Antibody mutations at the surface of an Hpt domain

The target is an Hpt domain-containing protein from Kordiimonas.

Target sequence: MSDEDDFAYANDPELIEQFVNWTTEAVEELKTIVSNLAGDEVSTGDAAVRIYDLAHNIKGMGSSFDFPLMTDAGNSLCVYIKNLSGDQPVTQRVVDAHVKVFEVVLTHKIQGSGGEKGDAIRKRLAAIISET

Starting antibody Fv, with heavy (H:) and light (L:) chains each numbered sequentially: VH: EVQLQQSGAELVKPGASVKLSCKASGYTFTKYSMHWVKQRPGRGLEWIGRIFPGNGNTKYNLKFKSKATLTVDKPSSTAYMQLSSLTSEDSAVYYCARLDLGYGPRLLYWGQGTTLTVSS VL: QAVVTQESALTTSPGETVTLTCRSSTGLEKHQLFANWVQEKPRHLFTGLIGGASNRVPGVPARFSGSLIGNKAALTITGAQTEDEAIYFCALYINFELVFGGGTKLTVL

A model of the two together, with the target as the first chain:
Amino acid sequence: MSDEDDFAYANDPELIEQFVNWTTEAVEELKTIVSNLAGDEVSTGDAAVRIYDLAHNIKGMGSSFDFPLMTDAGNSLCVYIKNLSGDQPVTQRVVDAHVKVFEVVLTHKIQGSGGEKGDAIRKRLAAIISET
Amino acid sequence: EVQLQQSGAELVKPGASVKLSCKASGYTFTKYSMHWVKQRPGRGLEWIGRIFPGNGNTKYNLKFKSKATLTVDKPSSTAYMQLSSLTSEDSAVYYCARLDLGYGPRLLYWGQGTTLTVSS
Amino acid sequence: QAVVTQESALTTSPGETVTLTCRSSTGLEKHQLFANWVQEKPRHLFTGLIGGASNRVPGVPARFSGSLIGNKAALTITGAQTEDEAIYFCALYINFELVFGGGTKLTVL
């Protein structure tokens, strides 16, 4: 009857490609921020604000494009940053772990929950955060 | 920073064609779609169509399918819209706008507009 | 063919809260989830305000907020300023196409 009215933009191949392109650029920026932390070129506070902003955008887009594993990883990074006390530095290992998850999702275009592999990834991120 | 620079105002006669341009800078041109929008006084905004420069694919509002043709030139990072068989109804300001994906699709970056006047 | 409807005009005063709405003829909530709001000021000055229904573009004043109310997208200006007098367009993504509303002329007196 009105099947064209039910079309979700998460099924638009060109829009999905643009989502992948945007997220790839965001991930490359996260990598640059982490690299600069190791070099003492960006203050920890400034880095935390920008990492949070990028993670928050990734979280929002994951929900929109049927990438809930991306959403969960983005949220995990947001929560990590938000829970830092005022003088705690951003831990490079935690950010790198989230970046790896974003890259896996992008490379394999993992839509949906990601199944058992997705659940294992969620548990691994939680474990990495608790160890720090 | 993302910038969209549109060509200058055009004065043309009915029945002619015109080609409007939109030069993009500050991002990878092939990665995001370029949209075209028509504005007439008191008529609001009308979406004409989009082109994805990465593969050249287009989508048109049905109203504009026989009126507008969207193309790109990748080396110059320039999008074009050709309007054919011009009438007074085509007199308007035309915008190019780039899609941004942060928190969902939106037209975040707009060109300054090109005024087209179709006059006998 | 989907139609997007906005109030044609609204009047408010400095300091007041005003809400603009945007709905599609389809009534489907998924179309409103990605509502974006654009402000047009004189001399064709377009500024994106809100994307993804509720996400304020960086640099846009905090008094602008987006939300969903039922099957409508809403733009709320909390504490309107005289410089907020403008035309506000919403746009929805429907069936691979971007569909604009007619625009709401906001007058701040």
């Amino acid at each position: 009857m009105s099947d064209e009215d039910d079309f979700a933009y998460a099924n638009d191949p060109e829009l999905i490609e643009q989502f992948v392109n945007w997220t790839t650029e965001a991930v490359e920026e996260l990598k640059t921020i982490v690299s600069n932390l190791a070099g003492d070129e960006v203050s920890t506070g400034d880095a935390a604000v920008r990492i949070y902003d990028l993670a928050h955008n990734i979280k929002g887009m994951g929900s929109s494009f049927d990438f809930p594993l991306m959403t969960d990883a983005g949220n995990s990074l947001c929560v990590y940053i938000k829970n830092l006390s005022g003088d705690q530095p951003v831990t490079q290992r935690v950010v790198d772990a989230h970046v790896k998850v974003f890259e896996v999702v992008l490379t394999h275009k993992i839509q949906g929950s990601g199944g058992e592999k997705g659940d294992a990834i969620r548990k691994r991120l939680a474990a990495i955060i608790s160890e720090t | 920073e993302v910038q969209l620079q549109q060509s200058g105002a055009e004065l043309v006669k009915p029945g002619a064609s015109v080609k409007l341009s939109c030069k993009a800078s500050g991002y990878t041109f092939t990665k995001y779609s370029m949209h075209w929008v028509k504005q007439r006084p008191g008529r609001g905004l009308e979406w004409i169509g989009r082109i994805f420069p990465g593969n050249g694919n287009t989508k048109y509002n049905l109203k504009f399918k026989s009126k507008a043709t969207l193309t790109v030139d990748k080396p110059s990072s320039t999008a074009y819209m050709q309007l054919s068989s011009l009438t007074s109804e085509d007199s308007a300001v035309y915008y190019c706008a780039r899609l941004d994906l942060g928190y969902g699709p939106r037209l975040l970056y707009w060109g300054q507009g090109t005024t087209l006047t179709v006059s006998s | 063919q989907a139609v997007v409807t906005q109030e044609s005009a609204l009047t408010t005063s400095p300091g007041e809260t005003v809400t603009l709405t945007c709905r599609s003829s389809t009534g489907l909530e998924k179309h409103q989830l990605f509502a974006n709001w654009v402000q047009e000021k004189p001399r064709h000055l377009f500024t994106g305000l809100i994307g993804g229904a509720s996400n304020r573009v960086p640099g846009v004043p905090a008094r602008f907020s987006g939300s969903l109310i039922g099957n409508k997208a809403a733009l709320t200006i909390t504490g309107a300023q005289t410089e907020d007098e403008a035309i506000y367009f919403c746009a929805l993504y429907i069936n691979f196409e971007l569909v604009f509303g007619g625009g709401t002329k906001l007058t701040v007196l």

All structures here are computed, and every statement about binding is a prediction from a modelled interface, not a measurement.

The first round makes H:F52N in CDR-H2, where the phenylalanine lies against target residues E14, E17 and Q18. Predicted affinity falls, and the starting antibody remains the working design. The mutant has no reliable modelled pose, so its contacts are unknown. Glutamate and glutamine have polar tips but hydrocarbon stems, and a likely explanation is that a broad ring can cover those stems while a small amide cannot.

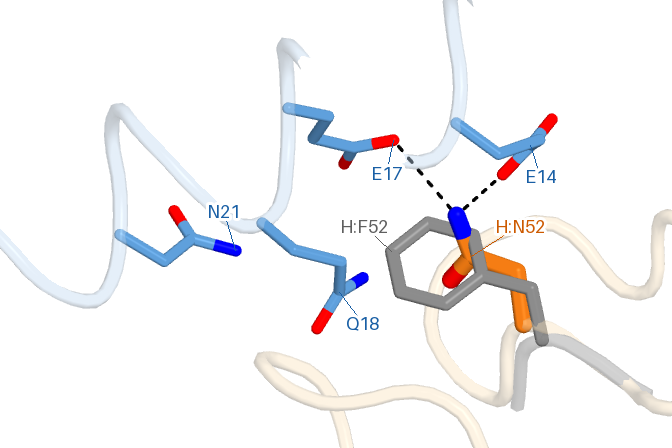
H:F52N beside target E14, E17, Q18 and N21, with the old side chain gray, the new one orange and target residues blue. Each close-up shows one of several predicted models, with close polar atoms joined by dashes; the text counts only contacts that most of the models share.

Round two makes H:P105I. This CDR-H3 proline rests on target Y9 and F65. Predicted binding is stronger, and the mutant becomes the working design. The isoleucine sits against Y9 and L15, while elsewhere H:R50 loses its salt bridge to target E14. A branched hydrocarbon probably fits this nonpolar patch better than the compact proline ring, though removing proline also frees the loop backbone, and the two effects cannot be separated.

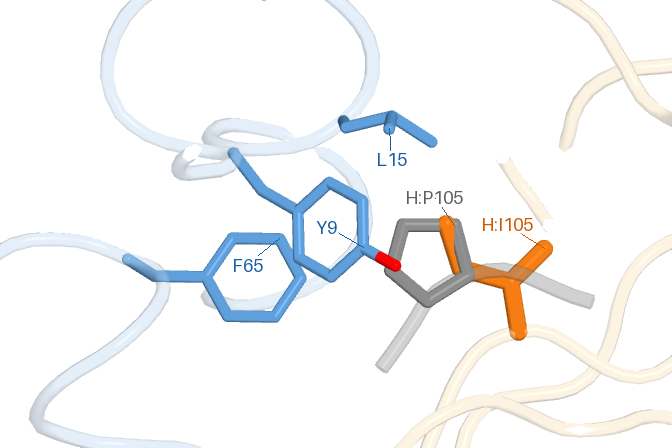
H:P105I with target Y9, L15 and F65.

Round three tries H:F52T, replacing the ring that covers target E14, E17 and Q18. Predicted affinity drops sharply, and the phenylalanine stays. Again the complex cannot be modelled with confidence. Threonine is short and branches close to the backbone, so it presumably cannot span the same stretch of helix.

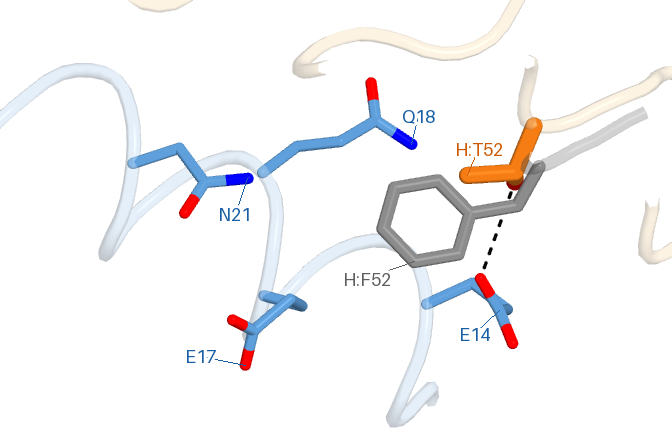
H:F52T with target E14, E17, Q18 and N21.

Round four moves to CDR-L3 with L:Y93A. The tyrosine packs against target Y9 and L15 and hydrogen-bonds to D12. The mutation is predicted to be very harmful and is dropped. No dependable pose emerges, but alanine has neither a ring for the packing nor a hydroxyl for the hydrogen bond. Both are removed at once, so we cannot tell which matters more.

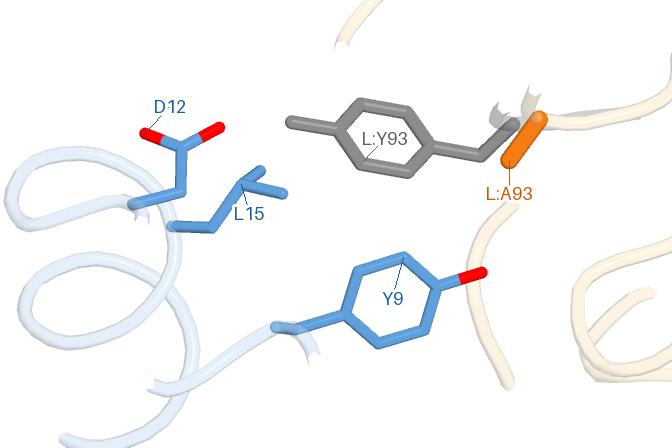
L:Y93A, laid onto the earlier design's pose, with target Y9, D12 and L15.

In round five the mutation is L:F34N, at a CDR-L1 phenylalanine that leans on target Y9. Predicted binding is weaker, so the working design is unchanged. The asparagine still touches Y9 and even hydrogen-bonds to it, while H:N55 loses its hydrogen bond to target E14. A new hydrogen bond need not be a net gain, because a polar group must give up water to form it. Here it probably fails to repay the loss of nonpolar surface, and the lost bond to E14 may contribute.

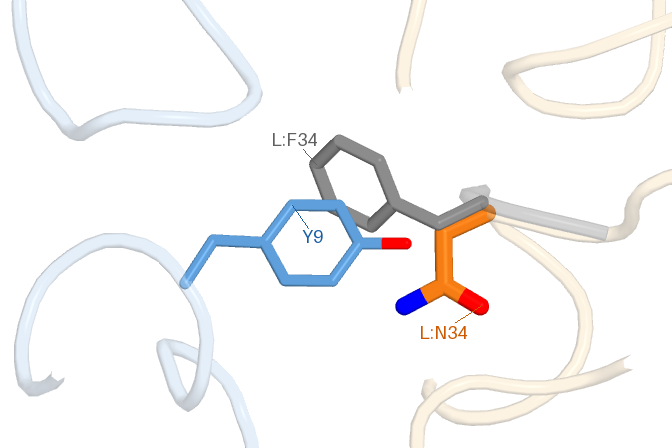
L:F34N with target Y9, the old binder laid onto the new pose.

Round six puts a different ring against target E14, E17 and Q18, exchanging phenylalanine for histidine in H:F52H. Predicted affinity is much lower, and the mutation is discarded. The model gives no trustworthy pose to inspect. Histidine is aromatic but smaller and far more polar than phenylalanine, which suggests that a flat ring alone is not enough here.

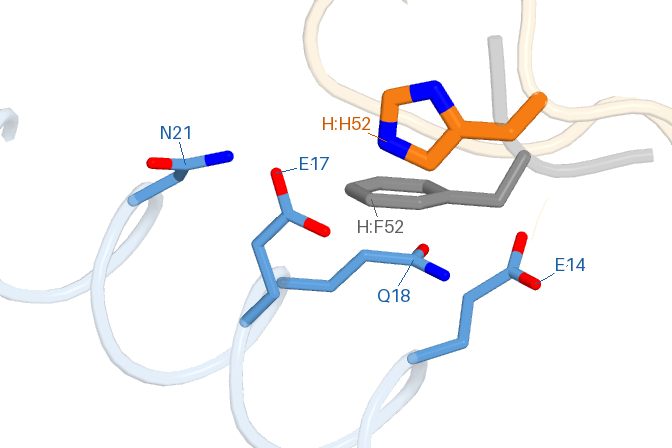
H:F52H with target E14, E17, Q18 and N21.

Round seven makes H:I105W, at the isoleucine that contacts target Y9 and L15. This is predicted to impair binding severely, and isoleucine is retained. With no convincing pose, the cause is uncertain. Proline and isoleucine both fit at this position, so the simplest inference is that the large, rigid indole exceeds the available space.

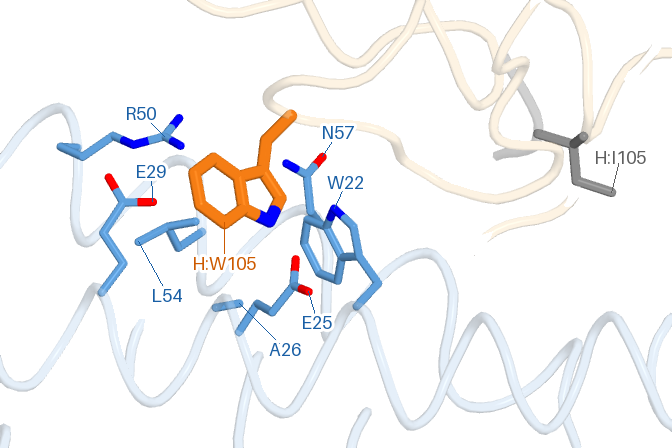
H:I105W, laid onto the earlier design's pose, with target residues including W22, E25, L54 and N57.

Round eight turns to CDR-H1 with H:K31H. The lysine packs against target N21 and hydrogen-bonds to it through the backbone. Predicted affinity rises, and the working design now carries H:H31 along with H:I105. Histidine keeps both interactions with N21 and also touches and hydrogen-bonds to target E25, although neighbouring H:Y32 loses its packing on target Q18. Lysine might seem the natural partner for a glutamate, but it makes no such pair in the model. The shorter, stiffer histidine probably holds a donor where E25 can use it.

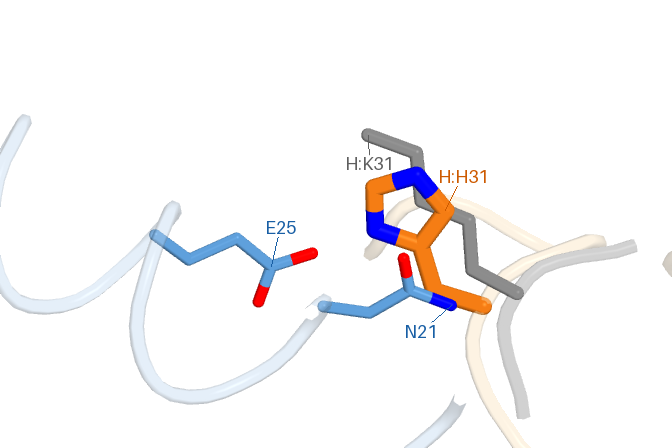
H:K31H with target N21 and E25.

Round nine follows with H:H31N, replacing the histidine that engages target N21 and E25. The mutation is predicted to be harmless but brings no clear gain, so histidine stays. Asparagine keeps the backbone bond and packing at N21 and hydrogen-bonds to both N21 and E25, though it does not pack on E25. The ring therefore appears dispensable, provided a compact polar group can still reach the glutamate.

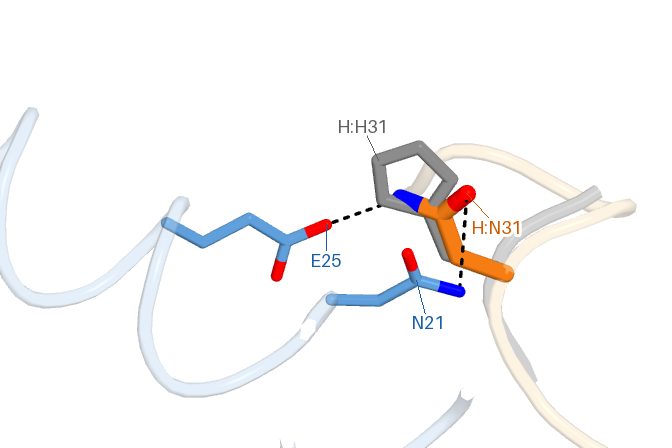
H:H31N with target N21 and E25.

Round ten tests H:F52Q at the phenylalanine lying across target E14, E17 and Q18. Predicted binding is far weaker, and the mutation is not kept. The glutamine only grazes E14, E17 and N21. Extra length evidently does not substitute for a broad face. Every replacement tried here is more polar than phenylalanine and lowers predicted affinity, consistent with a need for nonpolar packing even against polar target residues.

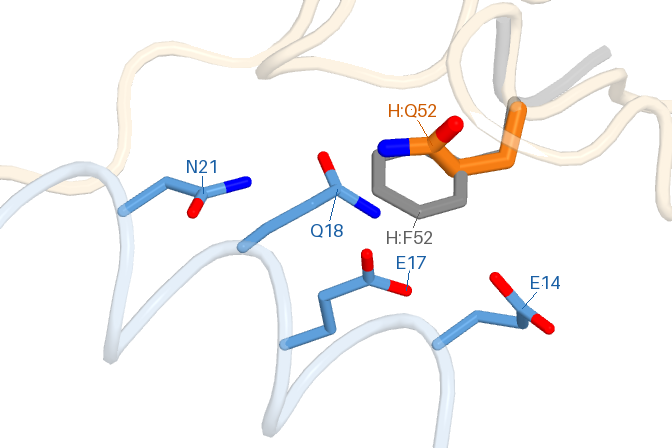
H:F52Q with target E14, E17, Q18 and N21.

Round eleven makes H:H31V, again at the histidine that bonds to target N21 and E25. Predicted affinity falls steeply, leaving the working design as it is. The mutant yields no reliable pose. Valine can still offer a backbone hydrogen bond, but its side chain has no donor for E25. Lysine also lacks that bond in the model, so placing a purely nonpolar group beside N21 and E25 may carry a cost of its own.

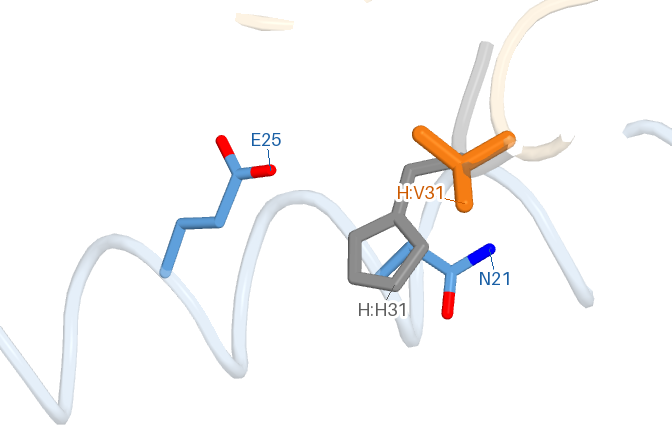
H:H31V with target N21 and E25.

Round twelve makes L:F34L at the phenylalanine that packs on target Y9. Predicted affinity is essentially unchanged, and phenylalanine is kept. Leucine packs on Y9 in its place, and H:Y32 regains contact with target Q18. Leucine and asparagine are similar in size and shape, so comparison with round five suggests that this position depends on hydrophobicity more than on an aromatic ring.

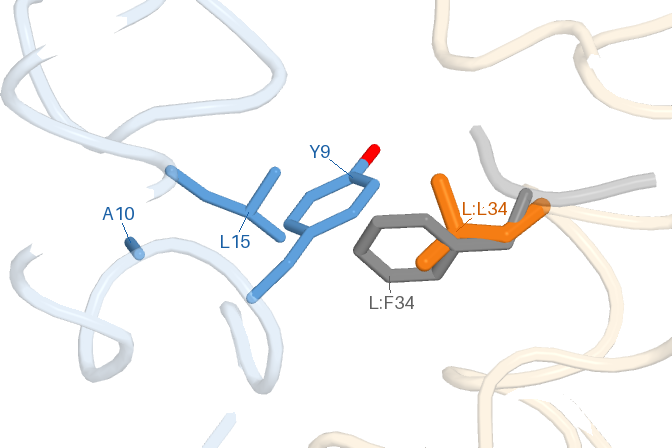
L:F34L with target Y9, A10 and L15.

In round thirteen, H:N57H replaces a CDR-H2 asparagine that hydrogen-bonds to target E14. The mutation is predicted to be neutral and is not adopted. Histidine preserves the hydrogen bond and adds packing against E14. Either side chain can donate to a carboxylate, which probably explains the tie, and the extra contact brings no evident benefit.

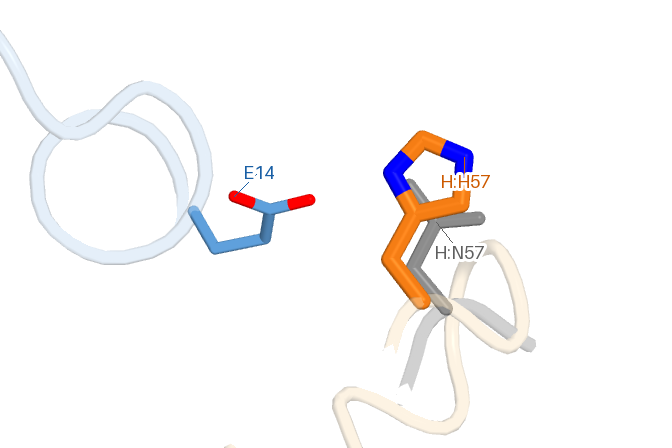
H:N57H with target E14.

Round fourteen tries L:L33H, at a CDR-L1 leucine with no persistent target contact in the working design. Predicted binding is about the same, and leucine remains. The histidine also fails to settle against the target, although H:Y32 again picks up packing on target Q18. A side chain that is not engaged presumably has little to gain or lose.

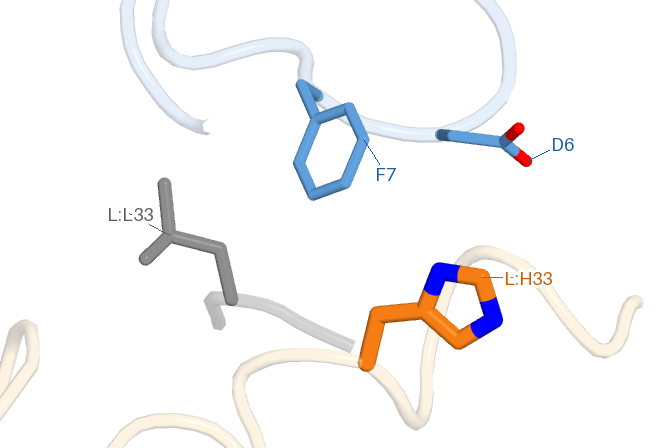
L:L33H with target D6 and F7, the old binder laid onto the new pose.

Round fifteen makes H:L101F in CDR-H3, where the leucine sits among target Q18, W22, M61 and F65. The mutation is predicted to improve binding and joins the working design. Phenylalanine keeps those contacts and also reaches L15 and F19. Elsewhere, H:Y32 packs on target Q18, L:L33 comes against target Y9, and the L:F34 backbone hydrogen-bonds to Y9, while H:H31 stops packing on E25 but keeps its hydrogen bond. The larger ring likely fills this aromatic-rich hollow between helices more completely, and the adjustments around it may share in the gain.

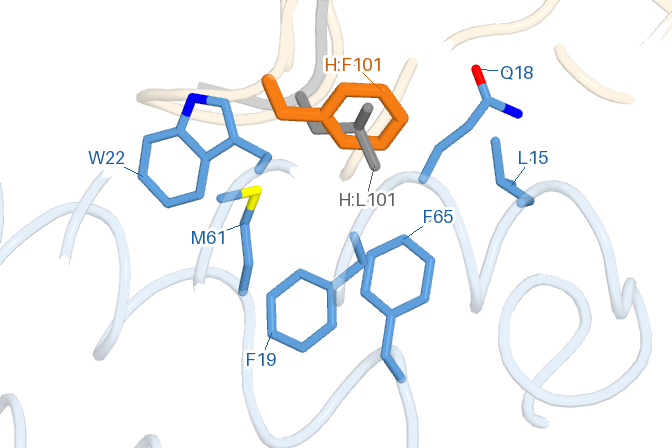
H:L101F with target L15, Q18, F19, W22, M61 and F65.

Round sixteen makes H:H31L. The histidine packs on target N21, bonds to it through the backbone, and hydrogen-bonds to E25. Predicted affinity is far lower, and the mutation is set aside. The antibody adopts a different pose, with the leucine against target I33, D46 and R50 and its backbone bonded to that arginine. These contacts belong to another arrangement and are not additions to the original interface. As with valine, a nonpolar side chain seems poorly suited to the site at N21 and E25.

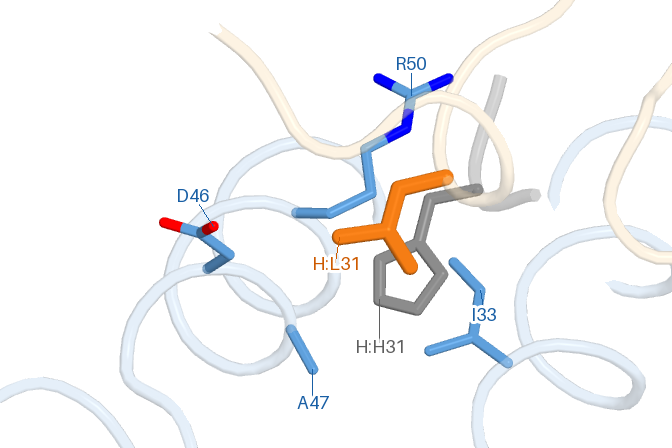
H:H31L with target I33, D46, A47 and R50, the old binder laid onto the new pose.

The best design overall is the one from round fifteen, carrying H:K31H, H:L101F and H:P105I. Its predicted binding is much stronger than that of the starting antibody, and its interface is modelled with confidence.

Final sequences: VH: EVQLQQSGAELVKPGASVKLSCKASGYTFTHYSMHWVKQRPGRGLEWIGRIFPGNGNTKYNLKFKSKATLTVDKPSSTAYMQLSSLTSEDSAVYYCARLDFGYGIRLLYWGQGTTLTVSS VL: QAVVTQESALTTSPGETVTLTCRSSTGLEKHQLFANWVQEKPRHLFTGLIGGASNRVPGVPARFSGSLIGNKAALTITGAQTEDEAIYFCALYINFELVFGGGTKLTVL

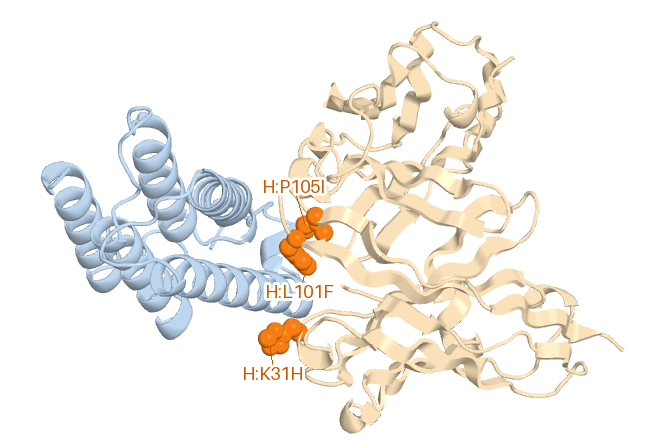
The final complex, with the target pale blue, the binder pale orange and the side chains that differ from the start shown as orange spheres.

The predictions favor a binder that fills this target's nonpolar surface with side chains of the right size. Phenylalanine at H:101 suits the hollow formed by target L15, F19, W22, M61 and F65, and isoleucine at H:105 suits the adjoining patch, where it finally rests on Y9 and F65. Target Y9 is also covered by L:Y93, which bonds to D12 as well, and by L:34, where phenylalanine or leucine serves. Phenylalanine at H:52, lying across target E14, E17 and Q18, is preferred to every alternative tried.

Around this packing, the predictions favor compact hydrogen-bond donors facing the target's glutamates: histidine or asparagine at H:31 for E25, and either one at H:57 for E14. The modelled interface also uses H:Y32 at target W22 and E25, H:S33 at Q18 and H:R50 at D12, though these positions are untested. They argue against polar replacements at H:52, asparagine at L:34, trimming L:Y93 to alanine, tryptophan at H:105, and valine or leucine at H:31.